Student: The binder covers a largely hydrophobic surface of helices and strands on its target, a STAS/SEC14 domain-containing protein from Bacteroidota.

The target sequence is: MIHQIDTTDNIVAFRALAEVTKDDFLTAVVPAVEHLVKQTNEINFLLVLDTDIKNFTAGAWLQDALLGLKHLGKWNRAAIVTDSEDIISFTNGFSYVVPGEFHGFKKEAFNKALNWVEGNINLPAN

The starting minibinder is: KKRKKLSKKEKKKYIKIVAIAGGGPLAPLLVKFVEDNEDNDEDDEEIDEIADEFRDALDDYIDALN

The two are predicted to dock like this:
């Protein structure tokens, strides 16, 4: 289940809970990202991960990949908010192999993640 | 179409490569998920299903170019 978080108009933010399915992406994530691209021509994205990644279906992973490919070159900042140190490390490391900036944040740092995705602050390079 | 049988290890590599090459905002999570499953030698229906979905989508994309 994916719920959109109310934010400023220059980003999209979501919370993932319980099982995350293809329909969650098609109904919540995809339309919101497409609207953001029409308004700003760049994608600033935040996800609060309130579930285990084992709860993502194969269809959800596919829709995420298709969304990435559809808007290739428009991804600017992507934040994953989670208490998982491993997910934070993988997210931070991912920034070195793809275009765009990927960064993981602890749940207690949600407001920092939000400000970063909104472009209000920059993070240290490391 | 080039439809080879992939070992489980090759399927896991394929999924990670696709995620890196064109993955969405959750691509780091998919890589983490695949790596968590690398210590398991048993069939993982989820890994097989992800690999099949990605191969089917790529086949459809290539067909659409022609």
């Amino acid at each position: 289940m994916i719920h959109q978080i109310d934010t400023t108009d220059n980003i999209v933010a979501f919370r993932a809970l319980a099982e995350v399915t293809k329909d969650d992406f098609l109904t919540a994530v995809v339309p919101a990202v497409e609207h953001l691209v029409k308004q700003t021509n760049e994608i600033n994205f935040l996800l609060v991960l309130d579930t285990d990644i084992k709860n993502f279906t194969a269809g959800a992973w596919l829709q995420d990949a298709l969304l990435g490919l559809k808007h290739l070159g428009k991804w600017n900042r992507a934040a994953i908010v989670t208490d998982s140190e491993d997910i934070i490390s993988f997210t931070n490391g991912f920034s070195y192999v793809v275009p765009g900036e990927f960064h993981g944040f602890k749940k207690e740092a949600f407001n920092k993640a939000l400000n970063w995705v909104e472009g209000n602050i920059n993070l240290p390079a490391n | 179409k080039k439809r080879k049988k992939l070992s489980k290890k090759e399927k896991k590599k394929y999924i990670k490569i696709v995620a890196i090459a064109g993955g969405g905002p959750l691509a780091p999570l998919l890589v983490k998920f695949v790596e968590d499953n690398e210590d398991n030698d048993e069939d993982d229906e989820e890994i097989d299903e992800i690999a099949d979905e990605f191969r089917d989508a790529l086949d459809d994309y290539i067909d659409a170019l022609n």

Tutor: Every structure and outcome here is computed rather than measured, with each effect drawn from a comparison of predicted interfaces.

Student: Binder P25 rests on target F45, D64 and W75, and binder P28 on target T91, F94 and F102. Is P25Y with P28W good or bad for binding?

Tutor: Bad, by prediction. The mutant has no reliable placement, perhaps because large aromatics cannot fit where compact prolines sit.

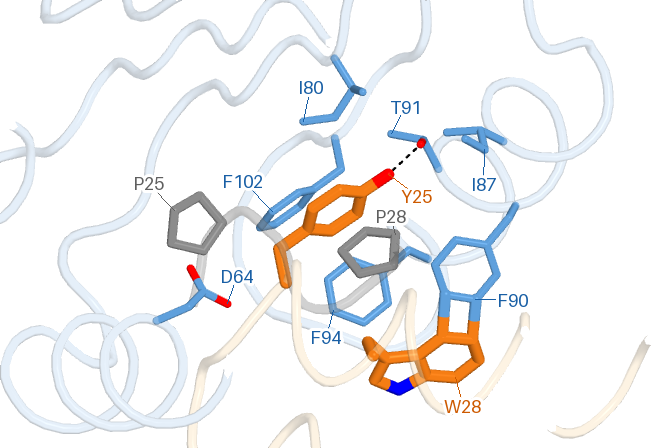
P25Y and P28W near target D64, F94 and F102, with old side chains gray, new ones orange and target residues blue. The close-ups each come from a single predicted structure, whose polar contacts are dashed; the text counts only contacts that most of the models share.

Student: In binder helix 3, E49 lies against target A58. Is E49F enhancing, neutral or detrimental?

Tutor: Detrimental to predicted affinity. The pose becomes uncertain, and that small original contact doesn't explain why.

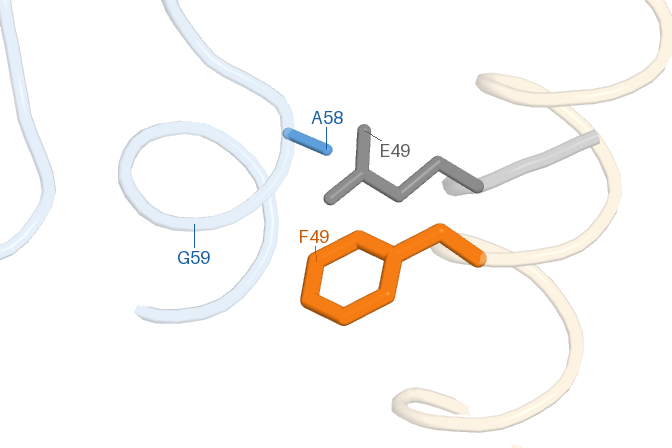
E49F beside target A58 and G59.

Student: Does P25E, at the loop proline touching target F45, D64 and W75, make a better binder than the baseline?

Tutor: No, a poorer one is predicted, with no dependable pose. A negative charge probably suits neither the aromatics nor the acidic D64.

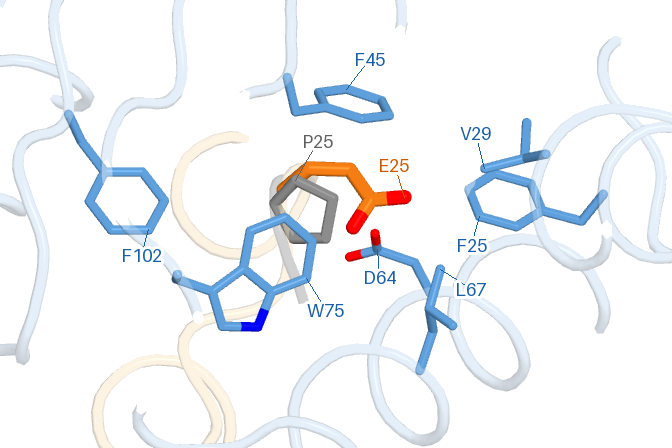
P25E among target F45, D64 and W75.

Student: Binder P28 meets target T91, F94 and F102, while binder F33 meets target I53 and K54. Is P28G with F33Y good or bad?

Tutor: Bad for modelled binding, and the placement is unclear. Glycine may cost helix 2 packing and rigidity, but either substitution could be responsible.

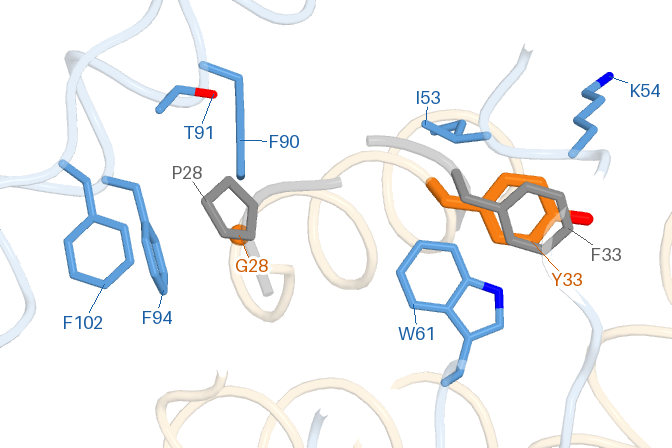
P28G and F33Y with target I53, K54, F94 and F102.

Student: Binder G22 makes a backbone hydrogen bond with target L69. Binder L26 nestles against target F25, L47, F56 and D64, its backbone bonding to D64. How would you classify G22T with L26H?

Tutor: Detrimental in the prediction, leaving no trustworthy contacts. Histidine may be too polar for that pocket, though threonine could contribute.

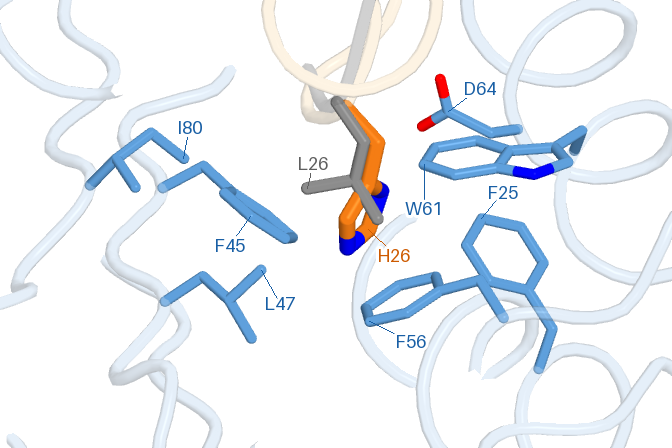
L26H among target F25, L47, F56 and D64.

Student: In helix 3, binder F54 leans on target W61 and L62. Does F54D beat the baseline?

Tutor: No, weaker binding is expected. No clear pose emerges, plausibly because a charge replaces a ring covering hydrophobic surface.

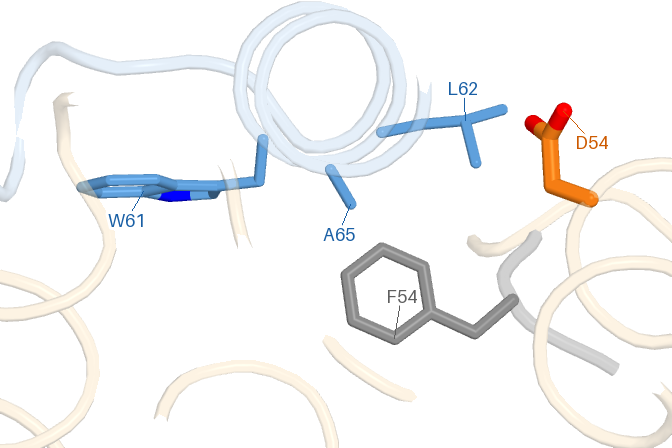
F54D laid onto the baseline's pose, near target W61, L62 and A65.

Student: In helix 2, binder L29 reaches target L49, I53, W61 and I87, and binder L30 also meets W61. Good or bad: L29H with L30V?

Tutor: Bad, as modelled. The arrangement is uncertain; added polarity and a shorter side chain could both loosen packing around target W61.

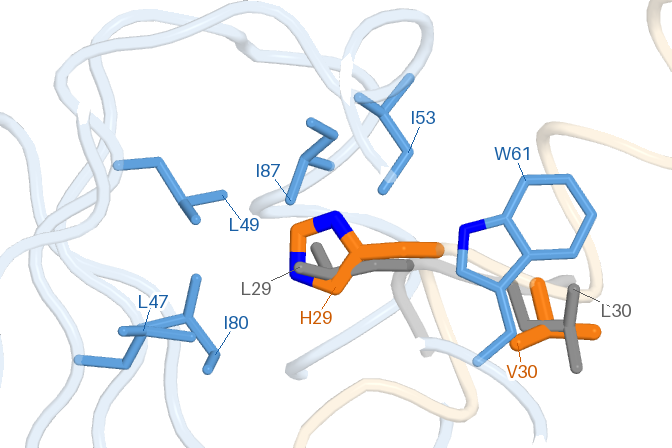
L29H and L30V near target L49, I53, W61 and I87.

Student: What is the effect of L29N alone, in that same hydrophobic cluster?

Tutor: Detrimental to computed affinity, again without a settled pose. Both polar replacements suggest that this position needs a nonpolar side chain.

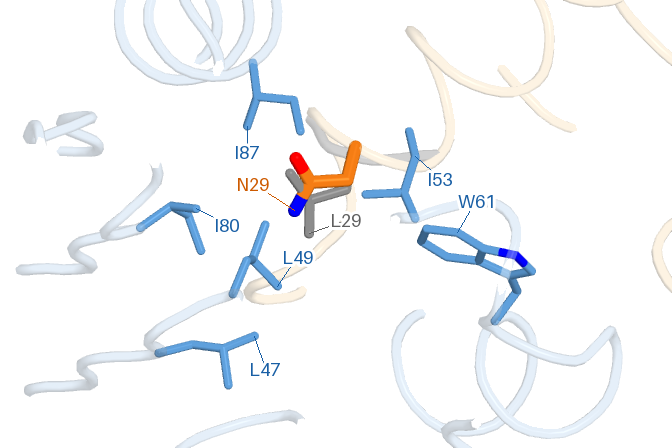
L29N among target L49, I53, W61 and I87.

Student: Binder E49 touches target A58, while binder D59 has no consistent partner. Is E49K with D59E an improvement?

Tutor: No, it is predicted to be on par, so the baseline stays. Binder K49 only grazes target A58, suggesting that neither close packing nor a negative charge is essential there.

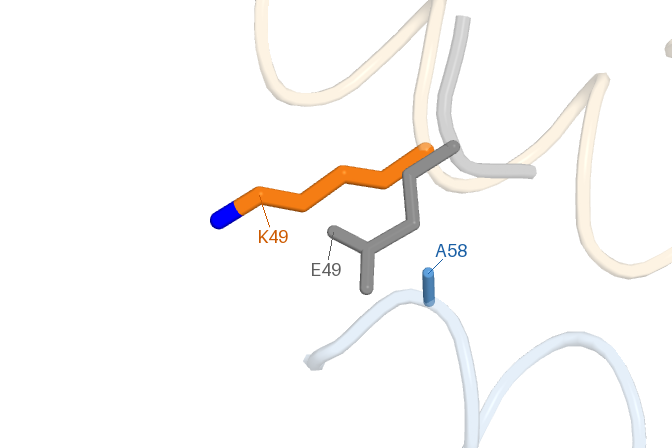
E49K beside target A58.

Student: The binder's loop residue G24 just brushes target D64, G68 and F102. Is G24N good or bad?

Tutor: Bad for predicted binding, with no reliable pose. The loop may need glycine's small size or backbone freedom.

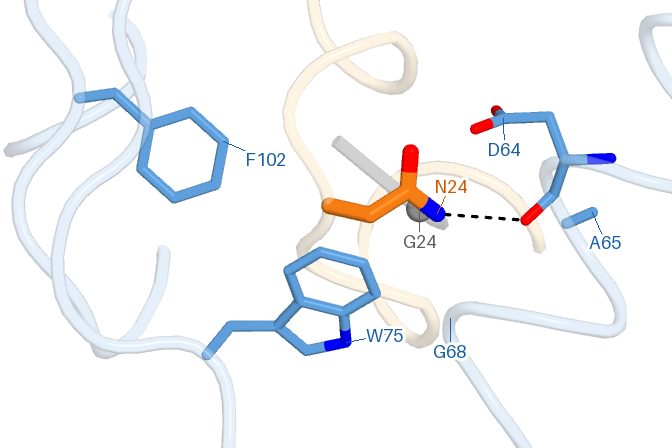
G24N near target D64, G68 and F102.

Student: Binder D43, in a loop, has no lasting target contact, and binder E46 hydrogen-bonds to the backbone of target A58. How do you classify D43Y with E46K?

Tutor: Enhancing, by prediction, and both enter the baseline. Binder Y43 lies against target K54 and hydrogen-bonds to it, while binder K46 bonds to the backbone of target K54 and F56. Lysine suits carbonyl oxygens and tyrosine adds surface, so either could help.

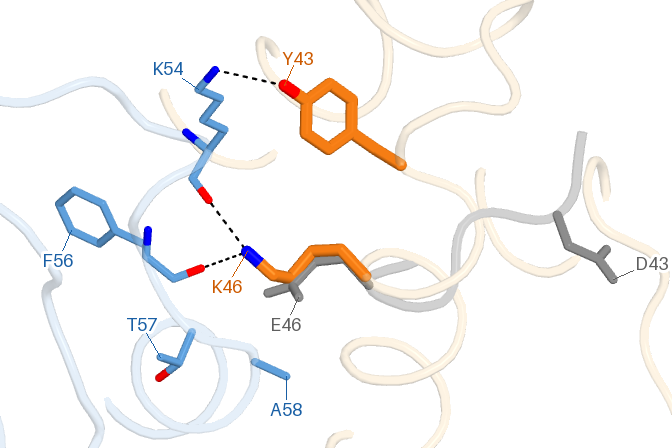
D43Y and E46K with target K54, F56 and A58.

Student: In helix 3, binder E53 sits against target A58 and L62. Is E53L a better binder than this baseline?

Tutor: Yes, it is predicted to be, and it is kept. Leucine meets the same nonpolar residues, probably suiting them better than a carboxylate. Elsewhere, binder L26 gains packing with target F45, and binder E49 with target A58. Binder Y43 loses its hydrogen bond, and binder A57 eases off target L62.

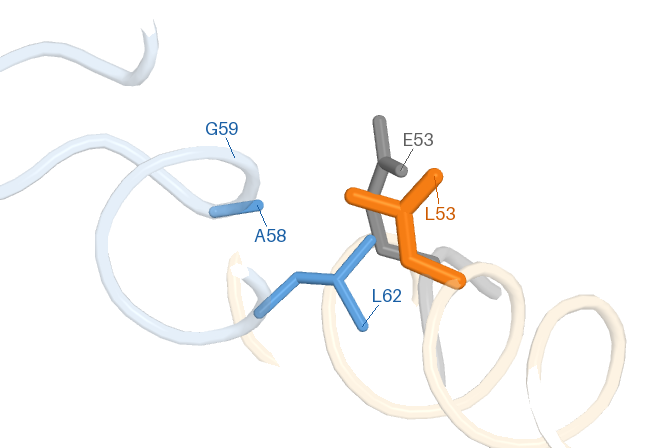
E53L near target A58, G59 and L62.

Student: Is F33Y alone, at the ring touching target I53 and K54, good or bad?

Tutor: Bad for expected binding. Tyrosine keeps both partners, but binder L26 loses its packing with target F45. The local contacts don't explain the penalty.

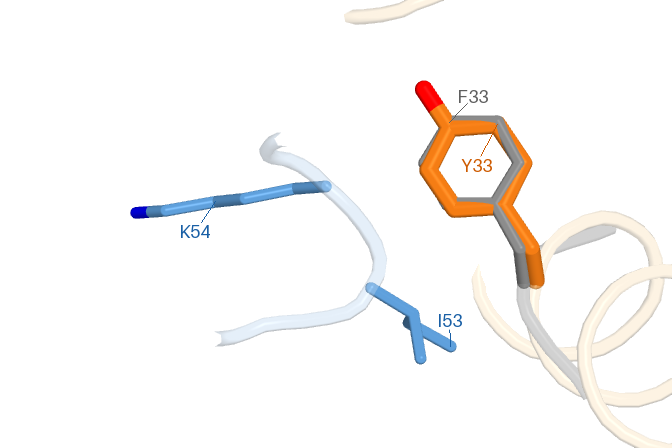
F33Y beside target I53 and K54.

Student: In the baseline's helix 1, A21 skims target L72, and binder G22 skims target G68, L69 and L72. Is A21Y with G22L enhancing, neutral or detrimental?

Tutor: Enhancing for modelled affinity, so both carry forward. Binder L22 settles on target A65 and L69, while binder Y21 remains marginal. Binder P25 also gains target L67, and binder Y61 gains target L69. Leucine's hydrophobic packing may explain the gain, but neither substitution is tested alone.

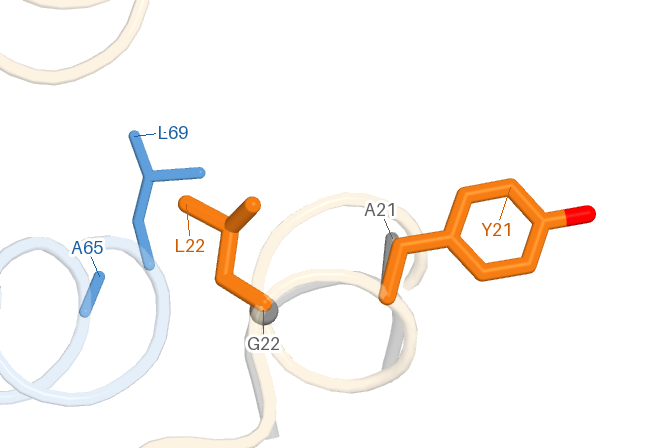
G22L and A21Y with target A65 and L69.

Student: Binder L30 contacts target W61, and binder E49 contacts target A58. Does L30F with E49D improve on the baseline?

Tutor: No, it is predicted to bind far more poorly. Binder F30 still meets W61, while D49 hardly reaches A58. The ring may crowd the interface, or aspartate may weaken the helix; the contacts don't settle it.

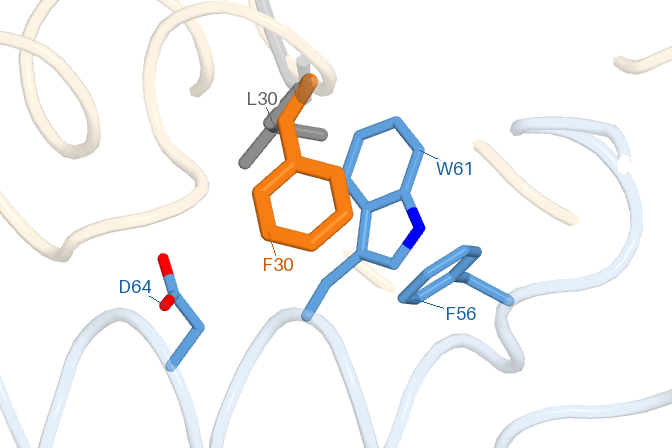
L30F near target F56, W61 and D64.

Student: Binder L22 covers target A65 and L69, and binder A57 lightly touches target L62 and L66. Good or bad: L22F with A57G?

Tutor: Bad, as computed. Binder F22 keeps L69 and adds a backbone hydrogen bond to it, but loses A65. Binder G24 gains hydrogen bonds to target D64, while binder P25 loses target D64 and L67. The ring may displace the loop, and glycine may destabilize helix 3.

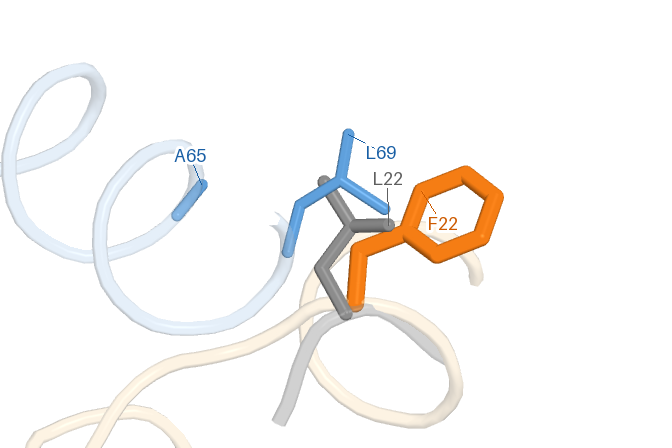
L22F beside target A65 and L69.

Student: Binder P28 rests on target T91, F94 and F102, and binder A57 grazes target L62 and L66. How does P28K with A57R rate?

Tutor: Strongly detrimental to predicted affinity. Binder K28 trades target T91 for V98, and binder R57 reaches target L62. Binder P25 shifts from target D64 and L67 to A78 and F102, and binder L26 loses its hydrogen bond to D64. Losing proline may distort the loop, though arginine's share is unknown.

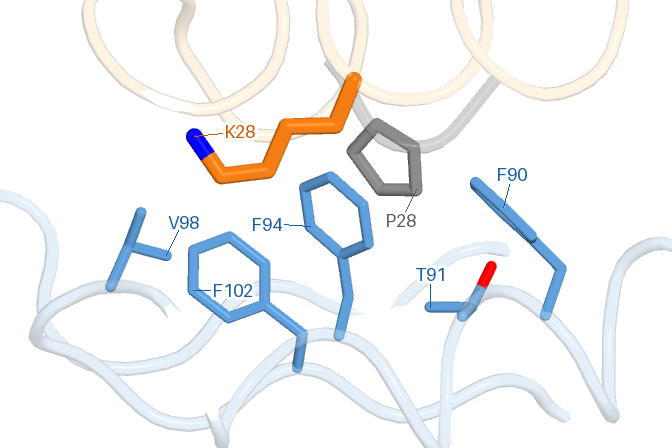
P28K among target T91, F94, V98 and F102.

Student: Which design ranks best overall?

Tutor: The one carrying A21Y, G22L, D43Y, E46K and E53L. It has a confidently modelled interface and is predicted to bind far better than the start.

Its sequence is: KKRKKLSKKEKKKYIKIVAIYLGGPLAPLLVKFVEDNEDNDEYDEKIDEIADLFRDALDDYIDALN

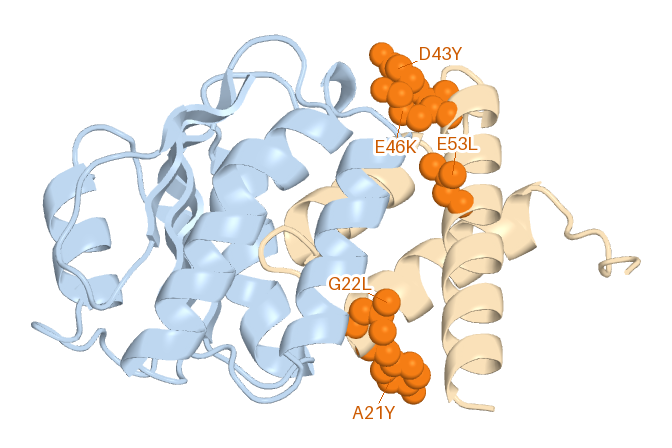
The whole final complex, with the target pale blue, the binder pale orange and side chains that differ from the start as orange spheres.

Student: What does this target want from a binder?

Tutor: The predictions favor a compact, nonpolar core on the binder: glycine at 24, prolines at 25 and 28, and leucines at 26, 29 and 30, with the backbone at 26 and 27 bonding to target D64. Binder F33 covers target I53 and K54, and binder F54 covers target W61 and L62.

Around that core, they favor leucine at 53 against target A58 and L62, and two binder pairs: Y21 with L22, whose leucine covers target A65 and L69, and Y43 with K46, which engage target K54 and the nearby backbone.

They disfavor charged or polar replacements at binder 25, 29 and 54, asparagine at 24, tyrosine at 33 and phenylalanine at 49. Larger rings at 22, 28 and 30 also look risky, though that evidence comes only from paired substitutions.